The target was glutathione S-transferase 1-like, a protein from Ditrysia. Its site combined an N-terminal strand, nearby helices and loops, and a patch rich in aromatic side chains. The binder was a nanobody, numbered here sequentially along its chain. None of these nanobodies was made or assayed, so all structures and binding effects are predictions.

Target sequence: MGAGGSKTVITSTLKHCTLWKADRCPACRAVMMALDAMNLSITEIDINMDKGEHRTPEMAVMNPIQTLPIFKDRELVLCDSHAINTYLASRYNNCGQLLPVDPGGRAIVDQLLHFNSGVLCPLYRSAAYPIMHENCNFVMPQQVSGIQSAYSDLECMLVGRTWLGGSWPTLADISIAATVSTLHILVPIDKSKYPRLSSWLYRMSEELFYITANKKGLGEFSRRIDSGCVCDEKEFKCPRTSIGRRLGAVTSETENK

Starting nanobody: QVQLQESGGGLVQAGGSLRLSCTYSGQIYKNSLIGWFRQAPGKERETVATIPLGISGSQYADAVKGRFTISRDNAKDTVYLEMNSLKPEDTAVYYCASTPGGYRARDFTNWGQGTQVTVSS

Structure prediction before any mutation:
Amino acid sequence: MGAGGSKTVITSTLKHCTLWKADRCPACRAVMMALDAMNLSITEIDINMDKGEHRTPEMAVMNPIQTLPIFKDRELVLCDSHAINTYLASRYNNCGQLLPVDPGGRAIVDQLLHFNSGVLCPLYRSAAYPIMHENCNFVMPQQVSGIQSAYSDLECMLVGRTWLGGSWPTLADISIAATVSTLHILVPIDKSKYPRLSSWLYRMSEELFYITANKKGLGEFSRRIDSGCVCDEKEFKCPRTSIGRRLGAVTSETENK
Amino acid sequence: QVQLQESGGGLVQAGGSLRLSCTYSGQIYKNSLIGWFRQAPGKERETVATIPLGISGSQYADAVKGRFTISRDNAKDTVYLEMNSLKPEDTAVYYCASTPGGYRARDFTNWGQGTQVTVSS
């Protein structure tokens, strides 16, 4: 007799929740990964950022800053991925494994989320925006140095740890993986200098929620970076491969393991 | 609801090894947590190890760290407890339990019948 003779996998559907998102946006992917890890299904609306759909008057009513992601649960509207994820975990996942209920564990996750918002996300925006919207086809050396300094910080935080947040991946691991996997495309993680960070990202890349919710959007980001340099002429400006991008693509980093 | 069945208990000499299996069936969420617990006679039930079904990672009680390993095989709907370097104080009835999963579940509410582990000196 097999006690496991029949099994039904159930996803919790939240009918009054909506997420407006773009897959190439790391903050959006952090929410999408968290939803998958919490086994939550909500309505997701794809927003074309290249057509400016995130900047319409209708979207501005919900989010005056006109950023993605935007999340709505009945009358509640949230516009920050970390706020969205901690709300979802608290409201719909009873905090679960992803957000500790004890004050110490919660504080560790909170401080890591602040590192993501205060250090990693600004580095991402500074490096990516000129490539996507201006006549720049490489990551500036100062931006490379800043990103590598943040990799060094994360390397130190991983001493004696398998996951940033604890015994298993937390919301901090999810959010930082979304940002770091995107930074890795711009400035590849040197495995010899940052072995713990490289191994951690590889472990994150093996998670089902990462495969389901992060991998496609990383591909879209990579293609956008490759095609997003705006040049008024077809002149060769600077190879994007000279600083960070070519090294990652040629050397087969975490995504190719 | 989920149903849990333990197996693999028995008598073993101190320093020996034993592998427990917990097969689960019925309705299960991928965000469920499976745990091994034990209860010696006259003592309270205590957590031994826990493992999520849908993400990586595991957690252990201090008394078993380095000696016990919890693992899962989702294709076989089975969670294992590899017990090495067994000591007489590991003698107990070992239970497998799960959280119900979903968005409201955090307590272990579904329990197996238990399997006896006896470690002789």

In the starting design, which was the first lead, CDR1 formed backbone hydrogen bonds with target Thr8 and Ile10, and its Lys30 made a salt bridge with target Asp36. CDR2 lay against target Trp163, Trp168 and Phe209, while CDR3 reached target Tyr92 and Asn94.

## Variant 1: positions 28 and 31

The mutations p.Ile28Leu and p.Asn31Leu together ranked lower than the starting design. Binder Ile28 had rested against target Lys7 while pairing with the strand, and binder Asn31 had hydrogen-bonded to target Met38 and Asn93. The variant could not be placed reliably. A leucine side chain cannot form hydrogen bonds, a plausible cost at position 31, but either mutation could have been responsible.

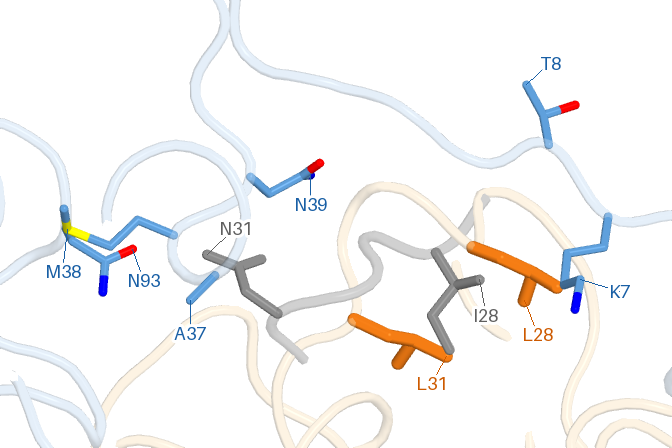
Mutations p.Ile28Leu and p.Asn31Leu, overlaid on the earlier pose, with old side chains gray, new ones orange and target residues, including Lys7, Met38 and Asn93, blue. The close-ups each come from a single predicted structure, whose polar contacts are dashed; only those that persist from model to model count as bonds in the text.

## Variant 2: positions 54 and 104

Predicted affinity was higher with p.Gly54Asn and p.Arg104Gly, and this variant became the current lead. Binder Gly54 had made no lasting contact, whereas asparagine offered an amide that hydrogen-bonded to the backbone of target Ala37. Removing binder Arg104 sacrificed only a glancing contact with target Asn94. The new bond may explain the gain, although the mutations were not separated.

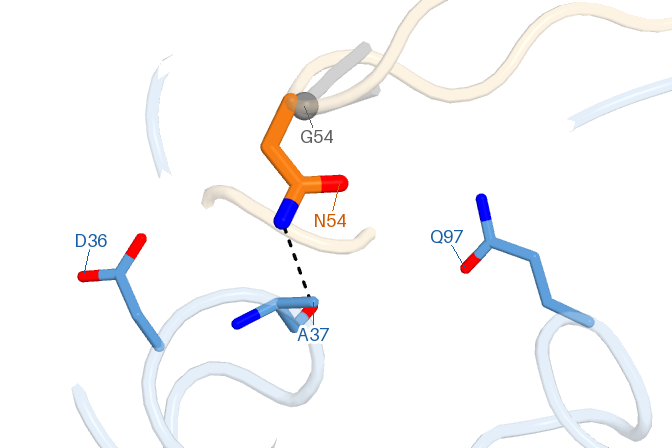
Mutation p.Gly54Asn beside target Asp36, Ala37 and Gln97.

## Variant 3: position 55

The single mutation p.Ile55Met ranked higher than the current lead and was carried forward. Isoleucine had contacted target Trp168 and Phe209; methionine kept Phe209 and exchanged Trp168 for Leu98 and Pro169. Its longer, flexible side chain probably fitted this hydrophobic patch better. Binder Asn31 and Gly57 also gained hydrogen bonds to target Asn39 and Gln97, respectively, while binder Pro52 and Gln59 lost contact with target Trp168 and Ser167.

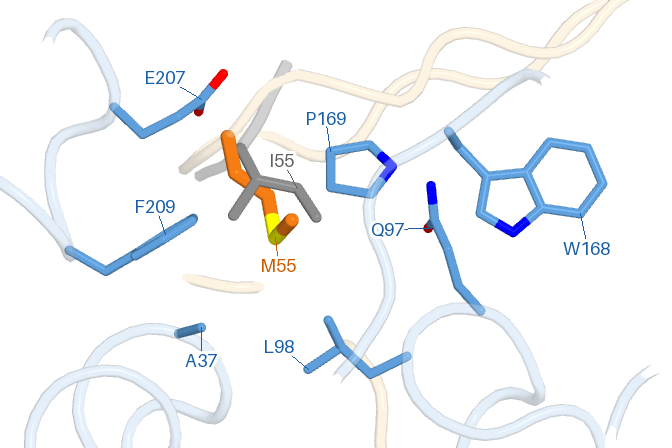
Mutation p.Ile55Met among target Leu98, Trp168, Pro169 and Phe209.

## Variant 4: four positions in CDR3

Combining p.Gly102Asp, p.Tyr103Ala, p.Ala105Pro and p.Arg106Lys gave higher predicted affinity, so all four entered the current lead. Binder Pro105 settled against target Cys95, which alanine had only grazed. Binder Asp102 touched the target lightly, and positions 103 and 106 gave up a faint contact with target Asn93 and packing against Cys95, respectively. Proline may have stiffened the loop, but the contacts did not clearly explain the gain.

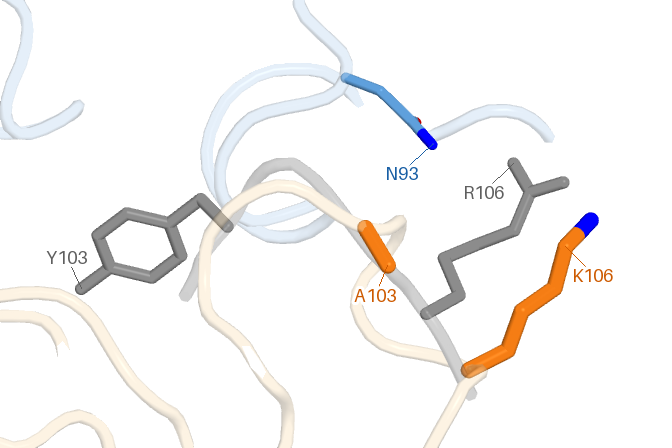
Mutations p.Tyr103Ala and p.Arg106Lys near target Asn93, with the old binder overlaid on the new pose.

## Variant 5: positions 27, 30, 54 and 59

A variant carrying p.Gln27Trp, p.Lys30Glu, p.Asn54Leu and p.Gln59Phe ranked far lower and was dropped. No dependable pose emerged. In the current lead, binder Gln27 lay on target Ile10, and binder Gln59 on target Gln97 and Trp168. Glutamate at 30 would have set a like charge opposite target Asp36, and leucine at 54 could not have kept the side-chain bond to target Ala37. Both were plausible causes, though neither was isolated.

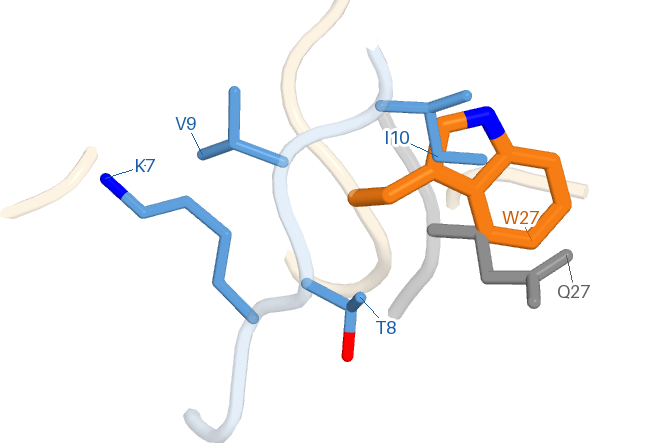
Mutation p.Gln27Trp, overlaid on the earlier pose, beside target Lys7 to Ile10.

## Variant 6: position 55

The reversion p.Met55Ile lowered predicted affinity, and methionine stayed. Isoleucine returned to target Trp168 and Phe209, leaving Leu98 and Pro169, and binder Gly57 lost its bond to target Gln97. Added contacts from binder Pro52 and Lys106 evidently did not compensate. The preference for methionine therefore held with either CDR3 sequence.

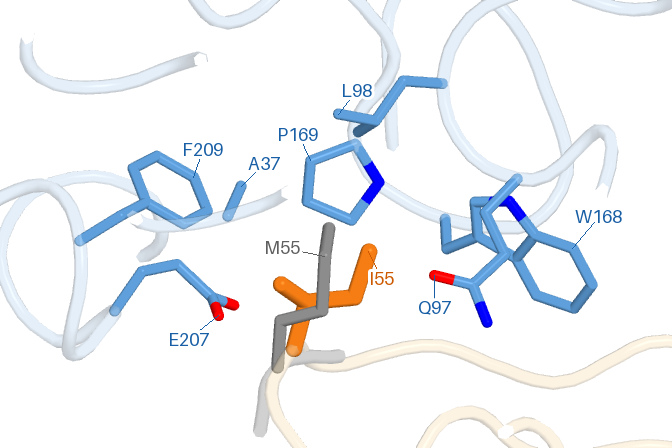
Mutation p.Met55Ile with target Gln97, Leu98, Trp168, Pro169 and Phe209.

## Variant 7: positions 29 and 105

With p.Tyr29Ser and p.Pro105Glu, predicted affinity was far lower, and neither was kept. Binder Tyr29 had covered target Ile10, and binder Pro105 had leaned on target Cys95. Replacing both rings with polar side chains may have removed useful nonpolar packing, but the variant's placement was too uncertain to confirm this.

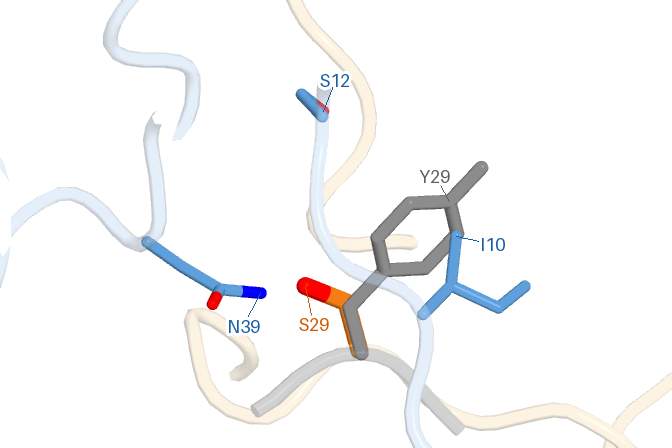
Mutation p.Tyr29Ser near target Ile10, Ser12 and Asn39.

## Variant 8: positions 29, 31, 52 and 54

The set p.Tyr29Phe, p.Asn31Lys, p.Pro52Val and p.Asn54Asp ranked far below the current lead and yielded no reliable pose. Binder Tyr29 had contacted target Ile10, while binder Pro52 had merely brushed target Gln97. The two asparagines had hydrogen-bonded to target Ala37, Met38 and Asn39. Charged replacements may have suited that stretch poorly, since lysine is much longer and an aspartate side chain normally cannot donate a hydrogen bond.

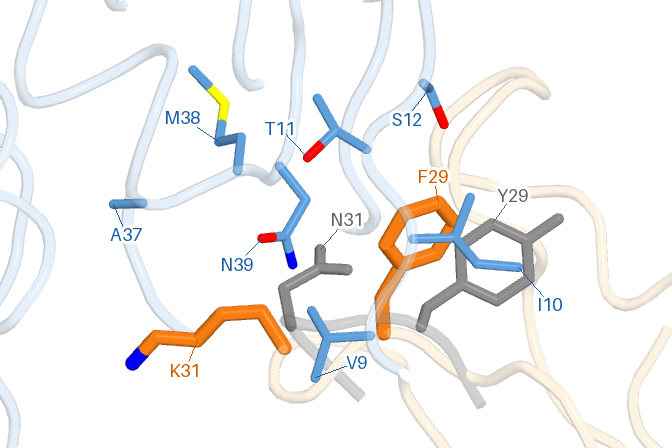
Mutations p.Asn31Lys and p.Tyr29Phe with target Ile10, Met38 and Asn39.

## Variant 9: positions 26, 27, 50 and 101

Together, p.Gly26Tyr, p.Gln27Asp, p.Thr50Arg and p.Gly101Val ranked lower, leaving the current lead unchanged. The binder shifted, losing backbone bonds from position 26 to target Ser6 and Thr8, along with hydrogen bonds from its Lys30, Asn31 and Gly57. Binder Asp27 still met target Ile10, binder Arg50 reached target Trp168, and position 101 remained without steady contact. The lost strand pairing probably outweighed the new packing.

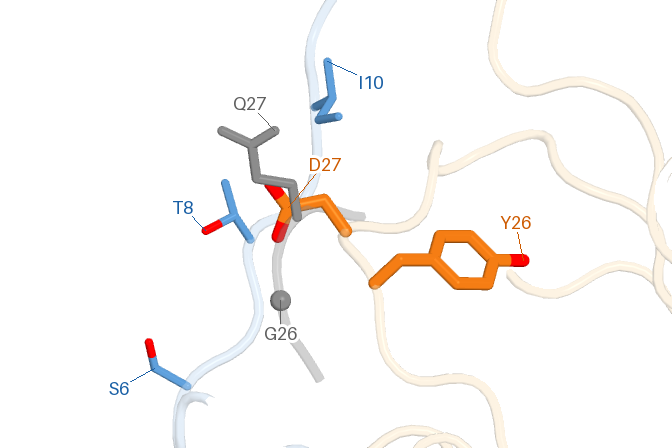
Mutations p.Gln27Asp and p.Gly26Tyr beside target Ser6, Thr8 and Ile10.

## Variant 10: positions 29, 33, 56 and 101

Predicted affinity fell far below the current lead's with p.Tyr29Ser, p.Leu33Asp, p.Ser56Asn and p.Gly101Ala. Binder Ser56 had fitted against target Trp163 and Pro169 while hydrogen-bonding to Glu207, an arrangement that the larger asparagine might have disturbed. The ring over target Ile10 was also removed, whereas binder Leu33 and Gly101 had little or no contact to lose. Without a trustworthy pose, the cause remained unresolved.

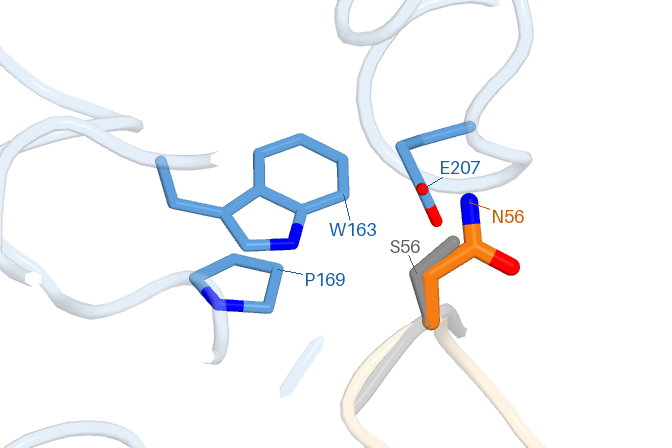
Mutation p.Ser56Asn, overlaid on the earlier pose, with target Trp163, Pro169 and Glu207.

## Variant 11: positions 26 and 28

The pair p.Gly26Asn and p.Ile28Ser ranked far lower and was discarded. The pose moved, and binder positions 26, 28 and 30 all lost their backbone bonds to the target. Binder Ser28 touched target Ile10, but neither it nor binder Asp77 packed against target Lys7. CDR3 gained contacts without rescuing the variant. These side-chain changes apparently disrupted the backbone pairing, perhaps by reshaping CDR1.

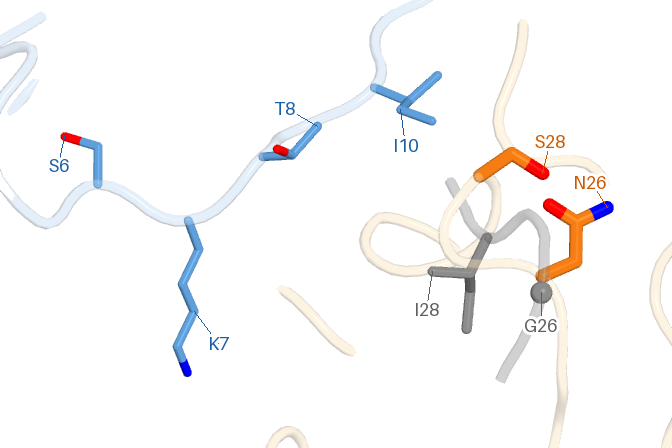
Mutations p.Ile28Ser and p.Gly26Asn along target Ser6, Lys7, Thr8 and Ile10.

## Variant 12: position 28

On its own, p.Ile28Val left predicted affinity about the same, and the current lead kept isoleucine. Valine preserved both the packing against target Lys7 and the backbone bonds to Thr8 and Ile10. Like isoleucine, it is beta-branched and favors extended backbones. Leucine and serine lack that branching, which may have mattered in variants 1 and 11.

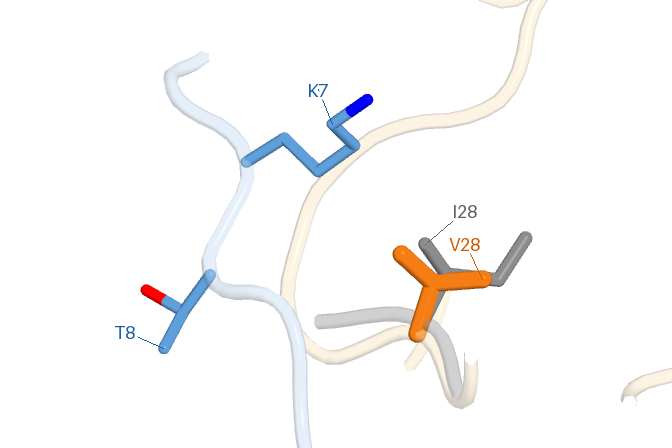
Mutation p.Ile28Val next to target Lys7 and Thr8.

## Variant 13: positions 29 and 31

Introducing p.Tyr29Trp and p.Asn31His gave far lower predicted affinity, so neither was retained. No convincing placement was found. The bulkier rings may have fitted poorly where tyrosine had met target Ile10 and asparagine had bonded to target Met38 and Asn39. Keeping one position aromatic and the other polar was not enough.

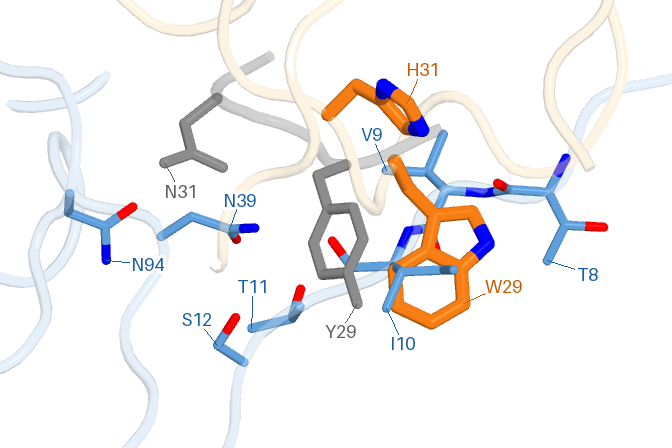
Mutations p.Asn31His and p.Tyr29Trp, overlaid on the earlier pose, near target Ile10, Ser12 and Asn39.

## Variant 14: positions 55 and 102

The reversions p.Met55Ile and p.Asp102Gly ranked lower than the current lead. Position 55 again lost target Leu98 and Pro169, and binder Lys30 and Gly57 lost backbone bonds to target Ile10 and Gln97, respectively. Position 102 only skimmed the target with either residue. Given variant 6, the loss of methionine could have accounted for the result alone.

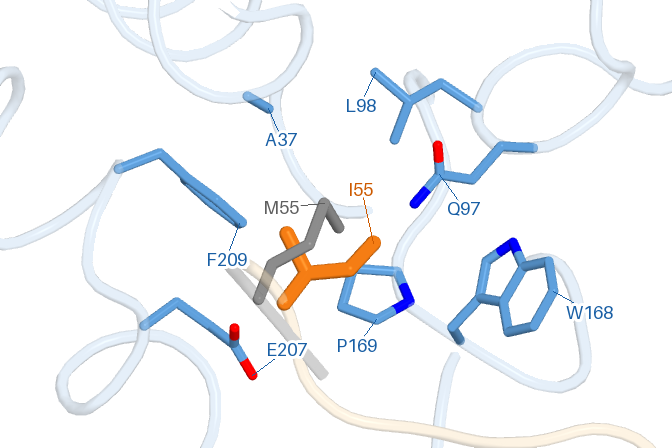
Mutation p.Met55Ile amid target Gln97, Leu98, Trp168, Pro169 and Phe209.

## The final design and the target's preferences

Variant 4 was the best overall, carrying p.Gly54Asn, p.Ile55Met, p.Gly102Asp, p.Tyr103Ala, p.Arg104Gly, p.Ala105Pro and p.Arg106Lys. It ranked far higher than the starting design, and its interface was predicted with moderate confidence.

Final nanobody: QVQLQESGGGLVQAGGSLRLSCTYSGQIYKNSLIGWFRQAPGKERETVATIPLNMSGSQYADAVKGRFTISRDNAKDTVYLEMNSLKPEDTAVYYCASTPGDAGPKDFTNWGQGTQVTVSS

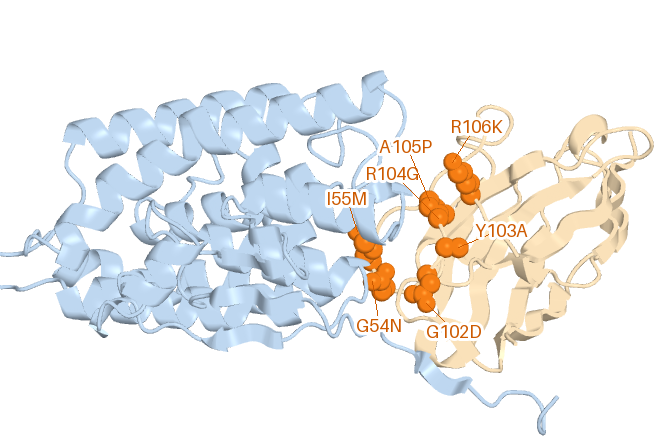
The final complex, with the target pale blue, the binder pale orange and side chains that differ from the start as orange spheres.

The predictions favored a CDR1 paired backbone to backbone with the target's N-terminal strand, with glycine at 26, isoleucine or valine at 28, and tyrosine at 29 over target Ile10. Binder Lys30 and Asp77 complemented the charges of target Asp36 and Lys7, and neutral asparagines at 31 and 54 bonded to target Ala37 to Asn39. The best isolated preference was for methionine at 55, against target Leu98, Pro169 and Phe209. Beside it, the binder's small Ser56 bonded to target Glu207, while CDR3 made contact mainly through Pro105.

The predictions disfavored isoleucine at 55. They also disfavored variants that replaced the binder's Gly26, Tyr29 or Asn31, removed the branching pattern of isoleucine and valine at 28, reversed the charge at 30, put leucine or aspartate at 54, or enlarged Ser56, although each of those changes was seen only alongside other mutations.